# Recognizing a sheet edge and its flanking surfaces on SecB

The exposed edge of a β-sheet poses a double problem: its backbone needs hydrogen-bond partners in register, while the side chains on either side mix nonpolar patches with charges. The target here is the preprotein translocase subunit SecB from Roseburia intestinalis. A 65-residue minibinder pairs its long second strand with such an edge and lays a helix across the adjoining face. All structures and effects on binding come from computation, not experiment.

Target sequence: MNVTCADMAVVEVKFSRNIEFNSDQETEVSVKVEPVYGINENPEAENSRLMLSFTAGEEENKNNPFFCKIVIAGIYEWNGASAEDAEKEIMTTGIKQLMSFVTAYFHDLTLKSGLQPVILPPMEFDDVQ

Starting binder: QEISLEEVIEDFMKILEEEEEEEEEQEFVYTAKNGEELIIKRFIPRLKIIYSKNNVKVLPDYYLQ

In silico complex, binder last:
């Protein structure tokens, strides 16, 4: 099966540091990772789109050290494979690819903002039942 | 024939901006700007970060497990 990422772009990168955050306290920062997958209803089209929205923290939450939002989009094409097999590959390998960019951005932004740097672990979507 | 990334971004940002009344995966048909009908699947996996000066851990969100 030959699924190709035909195009990819970072749509949005937002990062802000909460200057009022007290680093002496342990706090919880909610992280939302939302993949949105769209496949052409026409089975002969052999293309699809994936967009990954990552959000860490809440923009107005004083107990969060930061707010971060990263959105990345990809276009996928295949040749001669079933849409079901292509979706399976995109929803595993493709999501991991987009998350690798998110992880790099988030790590760099936390590090360079003078905060405790955060490295997101590799994400296993089967583990997010 | 060629899919415009700008049009994909426009369509999918609209989908992301729609209010989520449900807490779980969603599937529906969406008519894209180029006229194609797409089957959309949305997933909302959540994590949390335990953050302090000397300790950072990333944990699954207890409310989504």
């Amino acid at each position: 099966m030959n699924v190709t990422c035909a195009d990819m772009a970072v749509v949005e990168v937002k990062f802000s540091r909460n200057i009022e955050f007290n680093s002496d306290q342990e706090t919880e920062v909610s992280v939302k990772v939302e993949p949105v997958y769209g496949i052409n209803e026409n089975p002969e089209a052999e293309n699809s789109r994936l967009m990954l929205s990552f959000t860490a923290g809440e923009e107005e939450n004083k107990n969060n050290p930061f707010f971060c939002k990263i959105v990345i989009a990809g276009i996928y094409e295949w040749n001669g494979a079933s849409a079901e097999d292509a979706e399976k590959e995109i929803m595993t390998t493709g999501i991991k690819q987009l998350m690798s960019f998110v992880t790099a951005y988030f790590h760099d932004l936390t590090l360079k903002s003078g905060l405790q740097p955060v490295i997101l672990p590799p994400m296993e979507f089967d583990d997010v039942q | 024939q060629e899919i415009s990334l700008e049009e994909v971004i426009e369509d999918f940002m609209k989908i992301l901006e729609e209010e989520e009344e449900e807490e779980e995966e969603q599937e529906f048909v969406y008519t894209a700007k180029n006229g194609e009908e797409l089957i959309i699947k949305r997933f909302i996996p959540r994590l949390k970060i335990i953050y302090s000066k000397n300790n950072v851990k990333v944990l699954p969100d207890y409310y989504l497990q």

Each round makes replacements in the working design, the best binder so far, and is compared with it. Target residues are labelled as such; all others belong to the binder.

## The paired strand and the helix beside it

Round 1 combines p.Lys41Ile, p.Leu47Asp and p.Ile50Val, and predicted binding is reduced. The variant cannot be placed reliably, so any explanation is inference. It gives up the Lys41 salt bridge to target Glu87 and puts a carboxylate where Leu47 covered nonpolar target Val31; either could be costly.

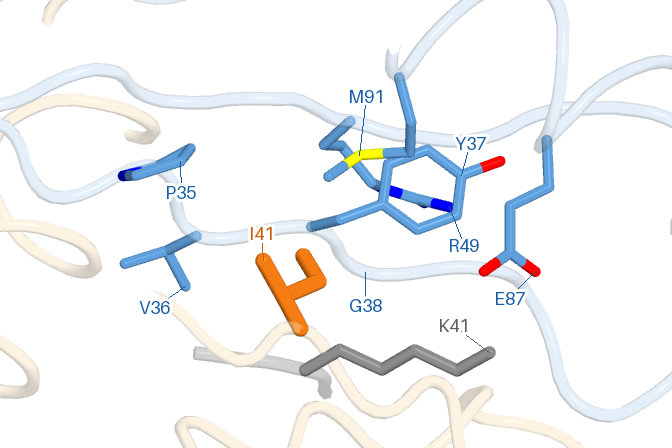
The p.Lys41Ile variant is overlaid on the earlier pose near target Tyr37 and Glu87, with the old side chain gray, the new one orange and target residues blue. Only one of the repeated predictions is pictured each time, with dashes for its possible hydrogen bonds; the discussion ignores those that don't recur across predictions.

In round 2, p.Leu16Ile, p.Glu37Met and p.Ile50Glu leave predicted binding unchanged. On the helix, Ile16 keeps target Val36 and Met51 but loses target Glu34 and Ser53. Met37 removes a like-charge pairing with target Glu41, while Glu50 creates one with target Glu26, so the effects may offset each other.

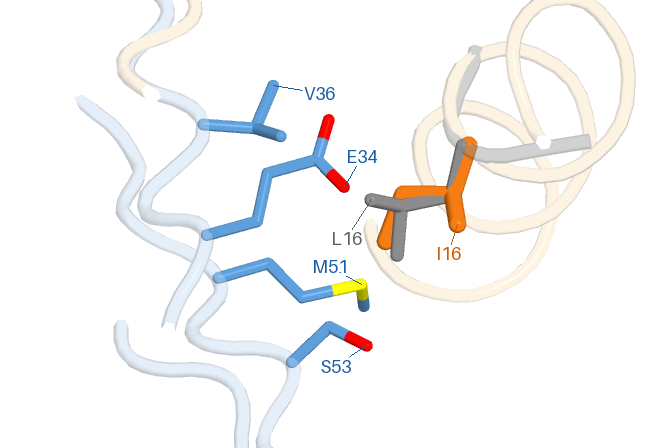
Replacement p.Leu16Ile is shown with target Glu34, Val36, Met51 and Ser53.

Round 3 pairs p.Ile3Leu with p.Phe12Leu and is predicted to be harmless. Leu3 keeps the same partners, target Asn47, Arg49 and Ile75. The smaller Leu12 trades target Val36 and Tyr37 for target Leu50, apparently an adequate exchange. The starting binder remains the working design.

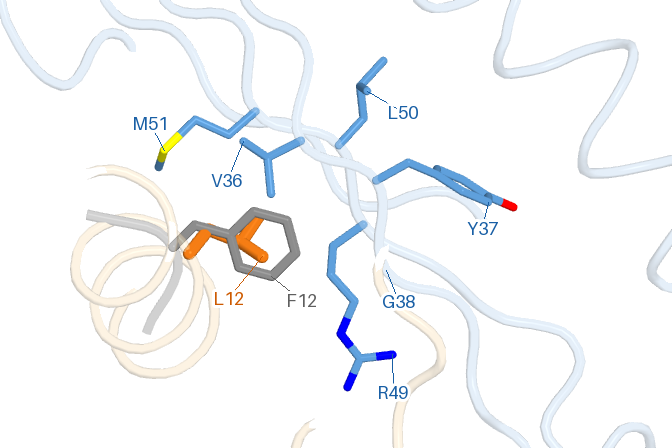
Replacement p.Phe12Leu appears among target Val36, Tyr37, Leu50 and Met51.

With p.Ile3Leu, p.Glu37Pro and p.Pro45Phe, round 4 greatly outperforms the working design in silico. Phe45 keeps its backbone bond to target Val33 but shifts its packing from that residue to target Met123, alongside target Pro35 and Phe125. Pro37 removes an acid beside target Glu41 while preserving backbone pairing, and Leu3 changes no partners. Fuller nonpolar packing and less repulsion could both contribute. All three replacements are carried forward.

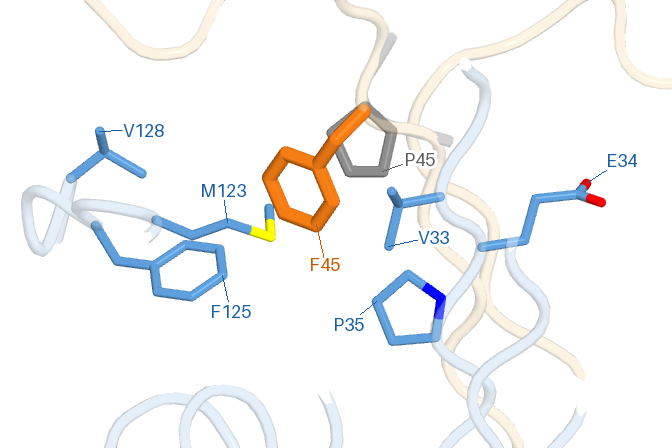
Replacement p.Pro45Phe is drawn with target Pro35, Met123 and Phe125.

## The sheet face and the ends of the strand

Round 5 introduces p.Ile9Trp, p.Glu36Gln and p.Ile40Phe, which are predicted to impair binding severely. No dependable complex emerges. Ile9 rests on target Val11 and Met51, and Ile40 only grazes the target strand, so larger rings may crowd these sites. Gln36 also lacks the charge that pairs with target Arg49.

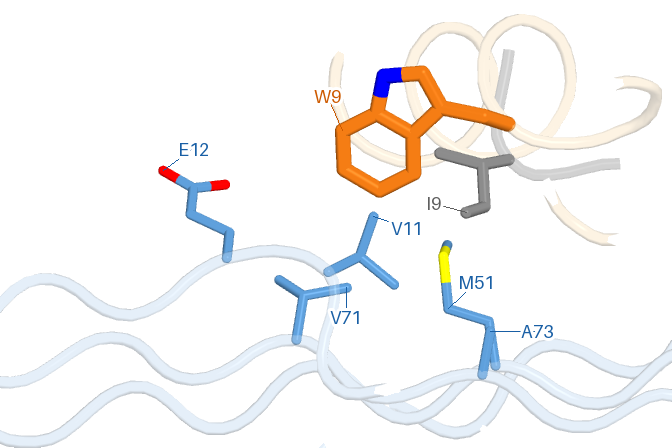
Replacement p.Ile9Trp is shown near target Val11, Met51 and Val71.

In round 6, p.Glu21Ala, p.Glu36Val and p.Leu47Gln leave predicted binding unchanged. Val36 gives up the salt bridge to target Arg49 and the hydrogen bond to target Asn40, suggesting that both are dispensable. Glu20 takes over from loop residue Glu21 at target Lys32, and neutral Gln47 still covers target Val31.

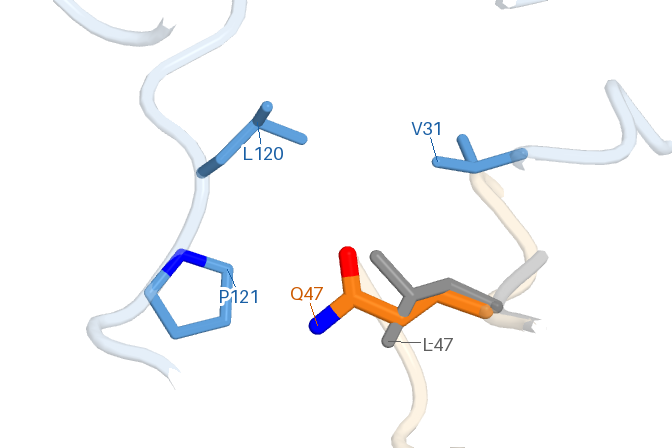
Replacement p.Leu47Gln appears beside target Val31, Leu120 and Pro121.

Round 7, with p.Glu36Ser and p.Tyr51Gly, is predicted to be very harmful and yields no trustworthy placement. At the strand's end, Tyr51 nestles among target Phe21, Pro65, Phe66 and Leu115. Since position 36 tolerates losing its charge, emptying this nonpolar pocket is the likelier cause.

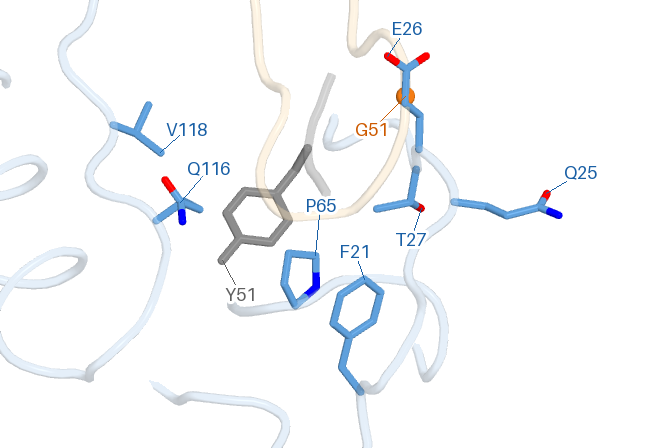
The p.Tyr51Gly variant is overlaid on the earlier pose near target Phe21, Thr27 and Pro65.

Round 8 brings p.Leu3Phe, p.Leu47Pro and p.Leu64Lys, with no appreciable change in predicted binding. Phe3 keeps its partners in the opening loop, and position 64 has little contact to lose. Pro47 retains a backbone bond to target Val31 and adds contact with target Val33, which may explain why the strand accepts it.

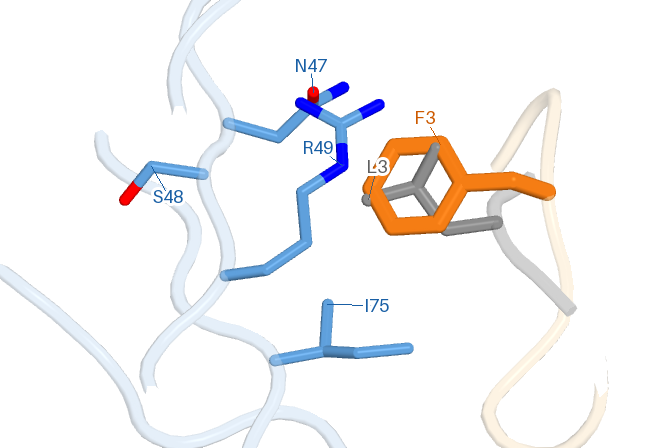
Replacement p.Leu3Phe is drawn with target Asn47, Arg49 and Ile75.

The round 9 variant, carrying p.Phe43His, p.Arg46Tyr and p.Ile49Pro, underperforms in silico. His43 still meets target Pro35 and Met91, though it is more polar, and Tyr46 settles against target Lys32. Pro49 gains target Val29 but no longer reaches target Phe106 or Val118, a plausible loss of nonpolar burial.

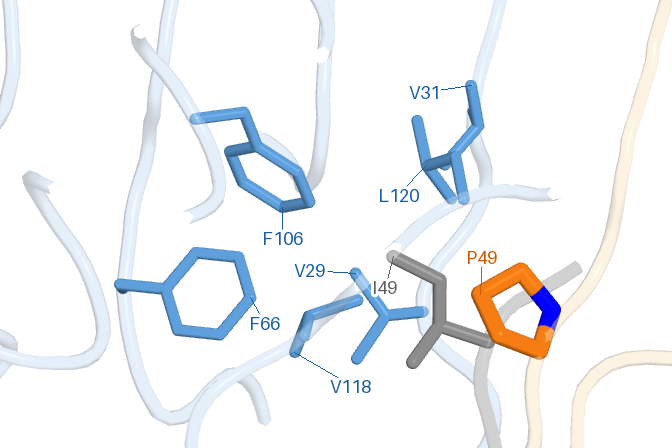
Replacement p.Ile49Pro is shown with target Val29, Val31, Phe106 and Val118.

Together, p.Ile9Phe, p.Leu16Met and p.Phe45Ile are predicted to be harmless in round 10. Both helix positions lose target Met51, and Ile45 loses target Met123 while keeping target Pro35 and Phe125. The contacts do not explain why these losses cost so little, but position 45 apparently need not be aromatic.

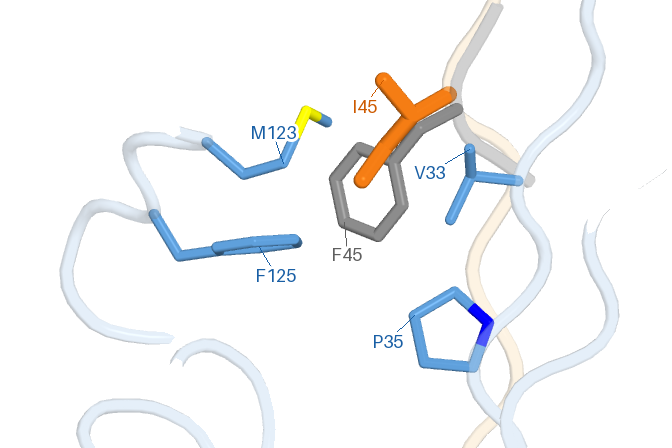
Replacement p.Phe45Ile appears with target Pro35, Met123 and Phe125.

## The middle of the helix and the far turn

Round 11 makes p.Phe12Tyr and p.Ile39Tyr, and predicted binding is reduced. Tyr12 keeps its packing and adds a hydrogen bond to the backbone of target Gly38; Tyr39 adds packing with target Ile39. However, Met13 loses target Met51 and Leu38 loses target Ile39, so the extra bulk may displace neighbours.

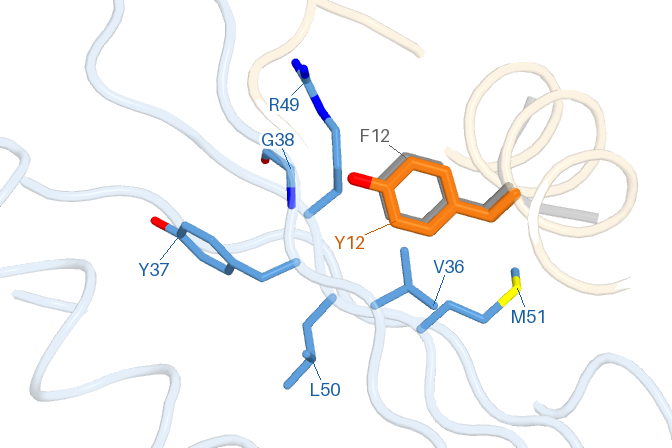
Replacement p.Phe12Tyr is shown with target Tyr37, Gly38 and Met51.

In round 12, p.Leu3Lys, p.Phe12Tyr and p.Lys53His are predicted to impair binding. Lys3 largely withdraws from target Arg49 and Ile75, a cationic and nonpolar pair ill suited to lysine. His53 adds hydrogen bonds to target Ser23. Tyr12 again bonds to target Gly38 while Met13 loses target Met51, which casts suspicion on the hydroxyl without isolating it.

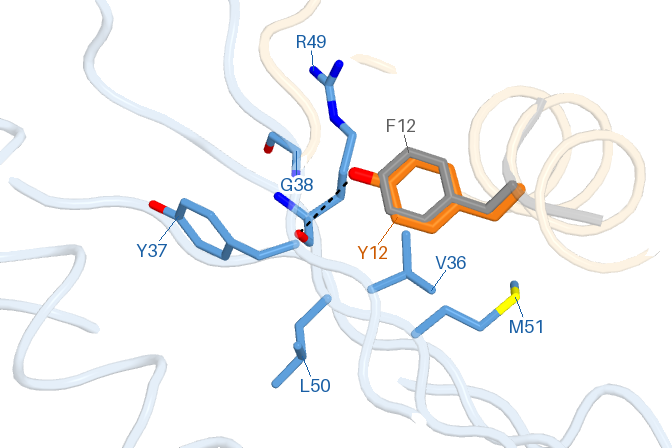
Replacement p.Phe12Tyr is drawn among target Val36, Gly38, Arg49 and Met51.

Round 13 combines p.Ile50Val, p.Ser52Gly and p.Asn55Lys; predicted binding is unchanged. Val50 loses target Glu28, Gly52 only brushes target Glu26, and position 55 stays marginal. Packing against this acidic rim seems to matter little.

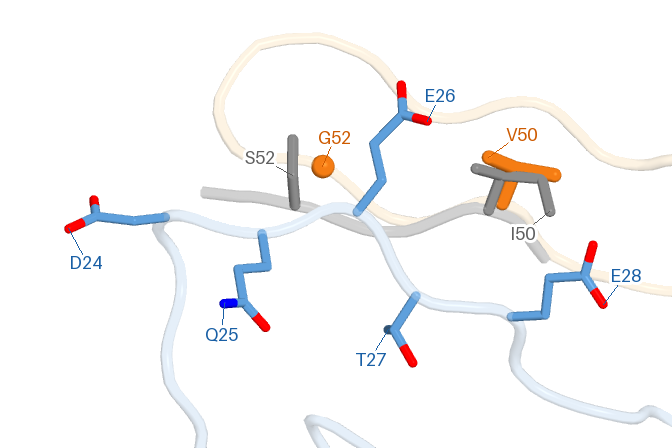
Replacements p.Ile50Val and p.Ser52Gly appear beside target Gln25, Glu26 and Glu28.

With p.Val8Tyr, p.Leu38Glu and p.Tyr51Lys in round 14, predicted binding is sharply reduced, and the binder's position becomes uncertain. Tyr8 may crowd target Arg49 and Ile75, Glu38 places charge beside target Ile39, and Lys51 offers a cation to the nonpolar pocket. Any could contribute, though the result echoes round 7.

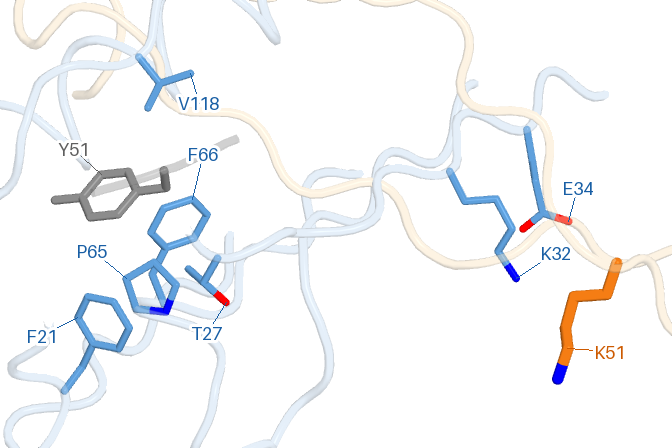
The p.Tyr51Lys variant is overlaid on the earlier pose near target Phe21, Pro65 and Phe66.

## The start of the helix and the target's C-terminal segment

Round 15 joins p.Leu5Met to p.Phe12Leu, and predicted binding is improved. The longer, flexible Met5 keeps target Asp7, Met8, Ala9 and Ile75 and also reaches target Ala73. Leu12 repeats its exchange from round 3. That round was neutral, which points toward Met5, although the background differs. Both replacements enter the working design.

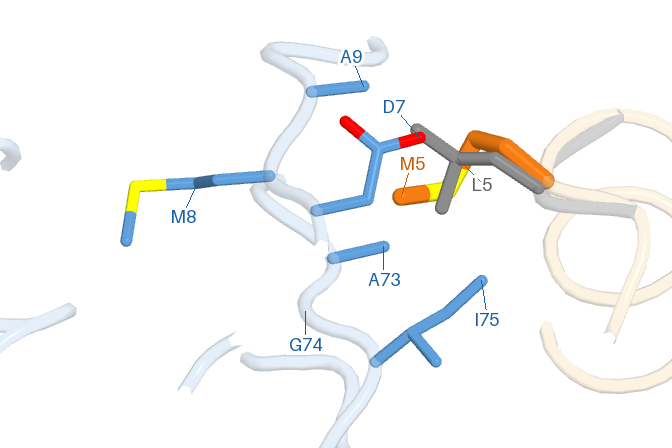
Replacement p.Leu5Met is shown with target Met8, Ala9, Ala73 and Ile75.

In round 16, p.Ile40Phe and p.Tyr63Glu are predicted to be severely harmful. Phe40 presses against target Val36, Tyr37 and Gly38 while Ile9 and Leu12 each lose a partner, suggesting that it nudges the helix. In the tail, Glu63 abandons the tyrosine's nonpolar bed of target Met99, Pro121, Pro122 and Met123. Either change could account for the drop.

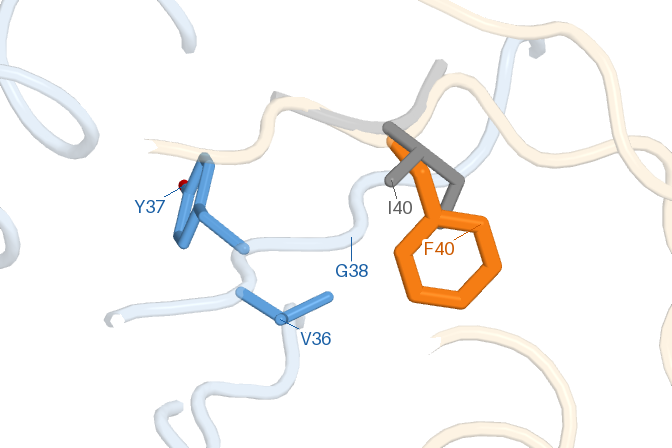
Replacement p.Ile40Phe appears against target Val36, Tyr37 and Gly38.

Round 17 tests p.Phe45Trp with p.Lys48Val and leaves predicted binding unchanged. Trp45 extends its packing to target Val33 and Ile95, while Val48 forfeits a salt bridge to target Glu28. The effects may cancel, or both may be small.

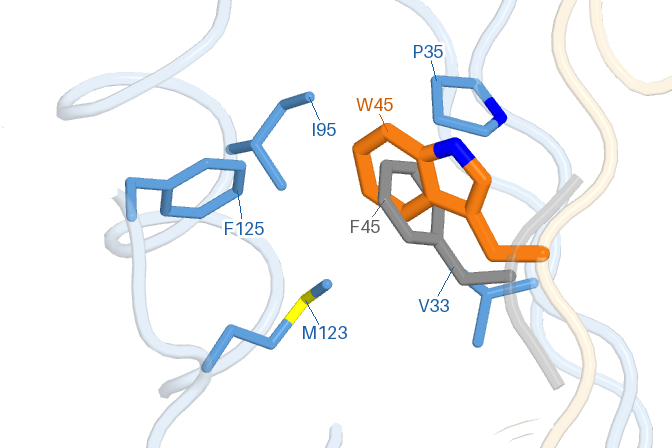
Replacement p.Phe45Trp is drawn with target Val33, Ile95, Met123 and Phe125.

## The interface as a whole

The best design comes from round 15 and carries p.Ile3Leu, p.Leu5Met, p.Phe12Leu, p.Glu37Pro and p.Pro45Phe. It far outperforms the starting binder in silico, with a confidently modelled interface.

Final binder: QELSMEEVIEDLMKILEEEEEEEEEQEFVYTAKNGEPLIIKRFIFRLKIIYSKNNVKVLPDYYLQ

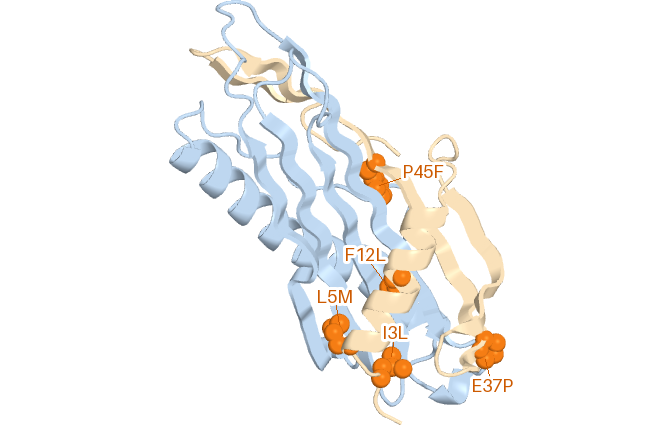
The final complex shows the target in pale blue and the binder in pale orange, with side chains that differ from the start as orange spheres.

The predictions favor a strand paired in register from position 37 to 51, with nonpolar side chains reaching beyond the sheet edge. They favor tyrosine at 51 in the pocket around target Phe21, isoleucine at 49 toward target Phe106, and a sizeable hydrophobe at 45 against target Phe125. Proline suits position 37, and Tyr63 appears to supply a further nonpolar anchor. On the helix, they favor methionine at 5 and leucine or phenylalanine at 12. Positions 36, 50 and 52 are more forgiving.

The predictions disfavor variants with charge at 3, 38, 47, 51 or 63, glycine at 51, isoleucine for Lys41, proline at 49, phenylalanine at 40 or tyrosine at 12. Each of these is seen only alongside other replacements, so the individual cautions remain inferences.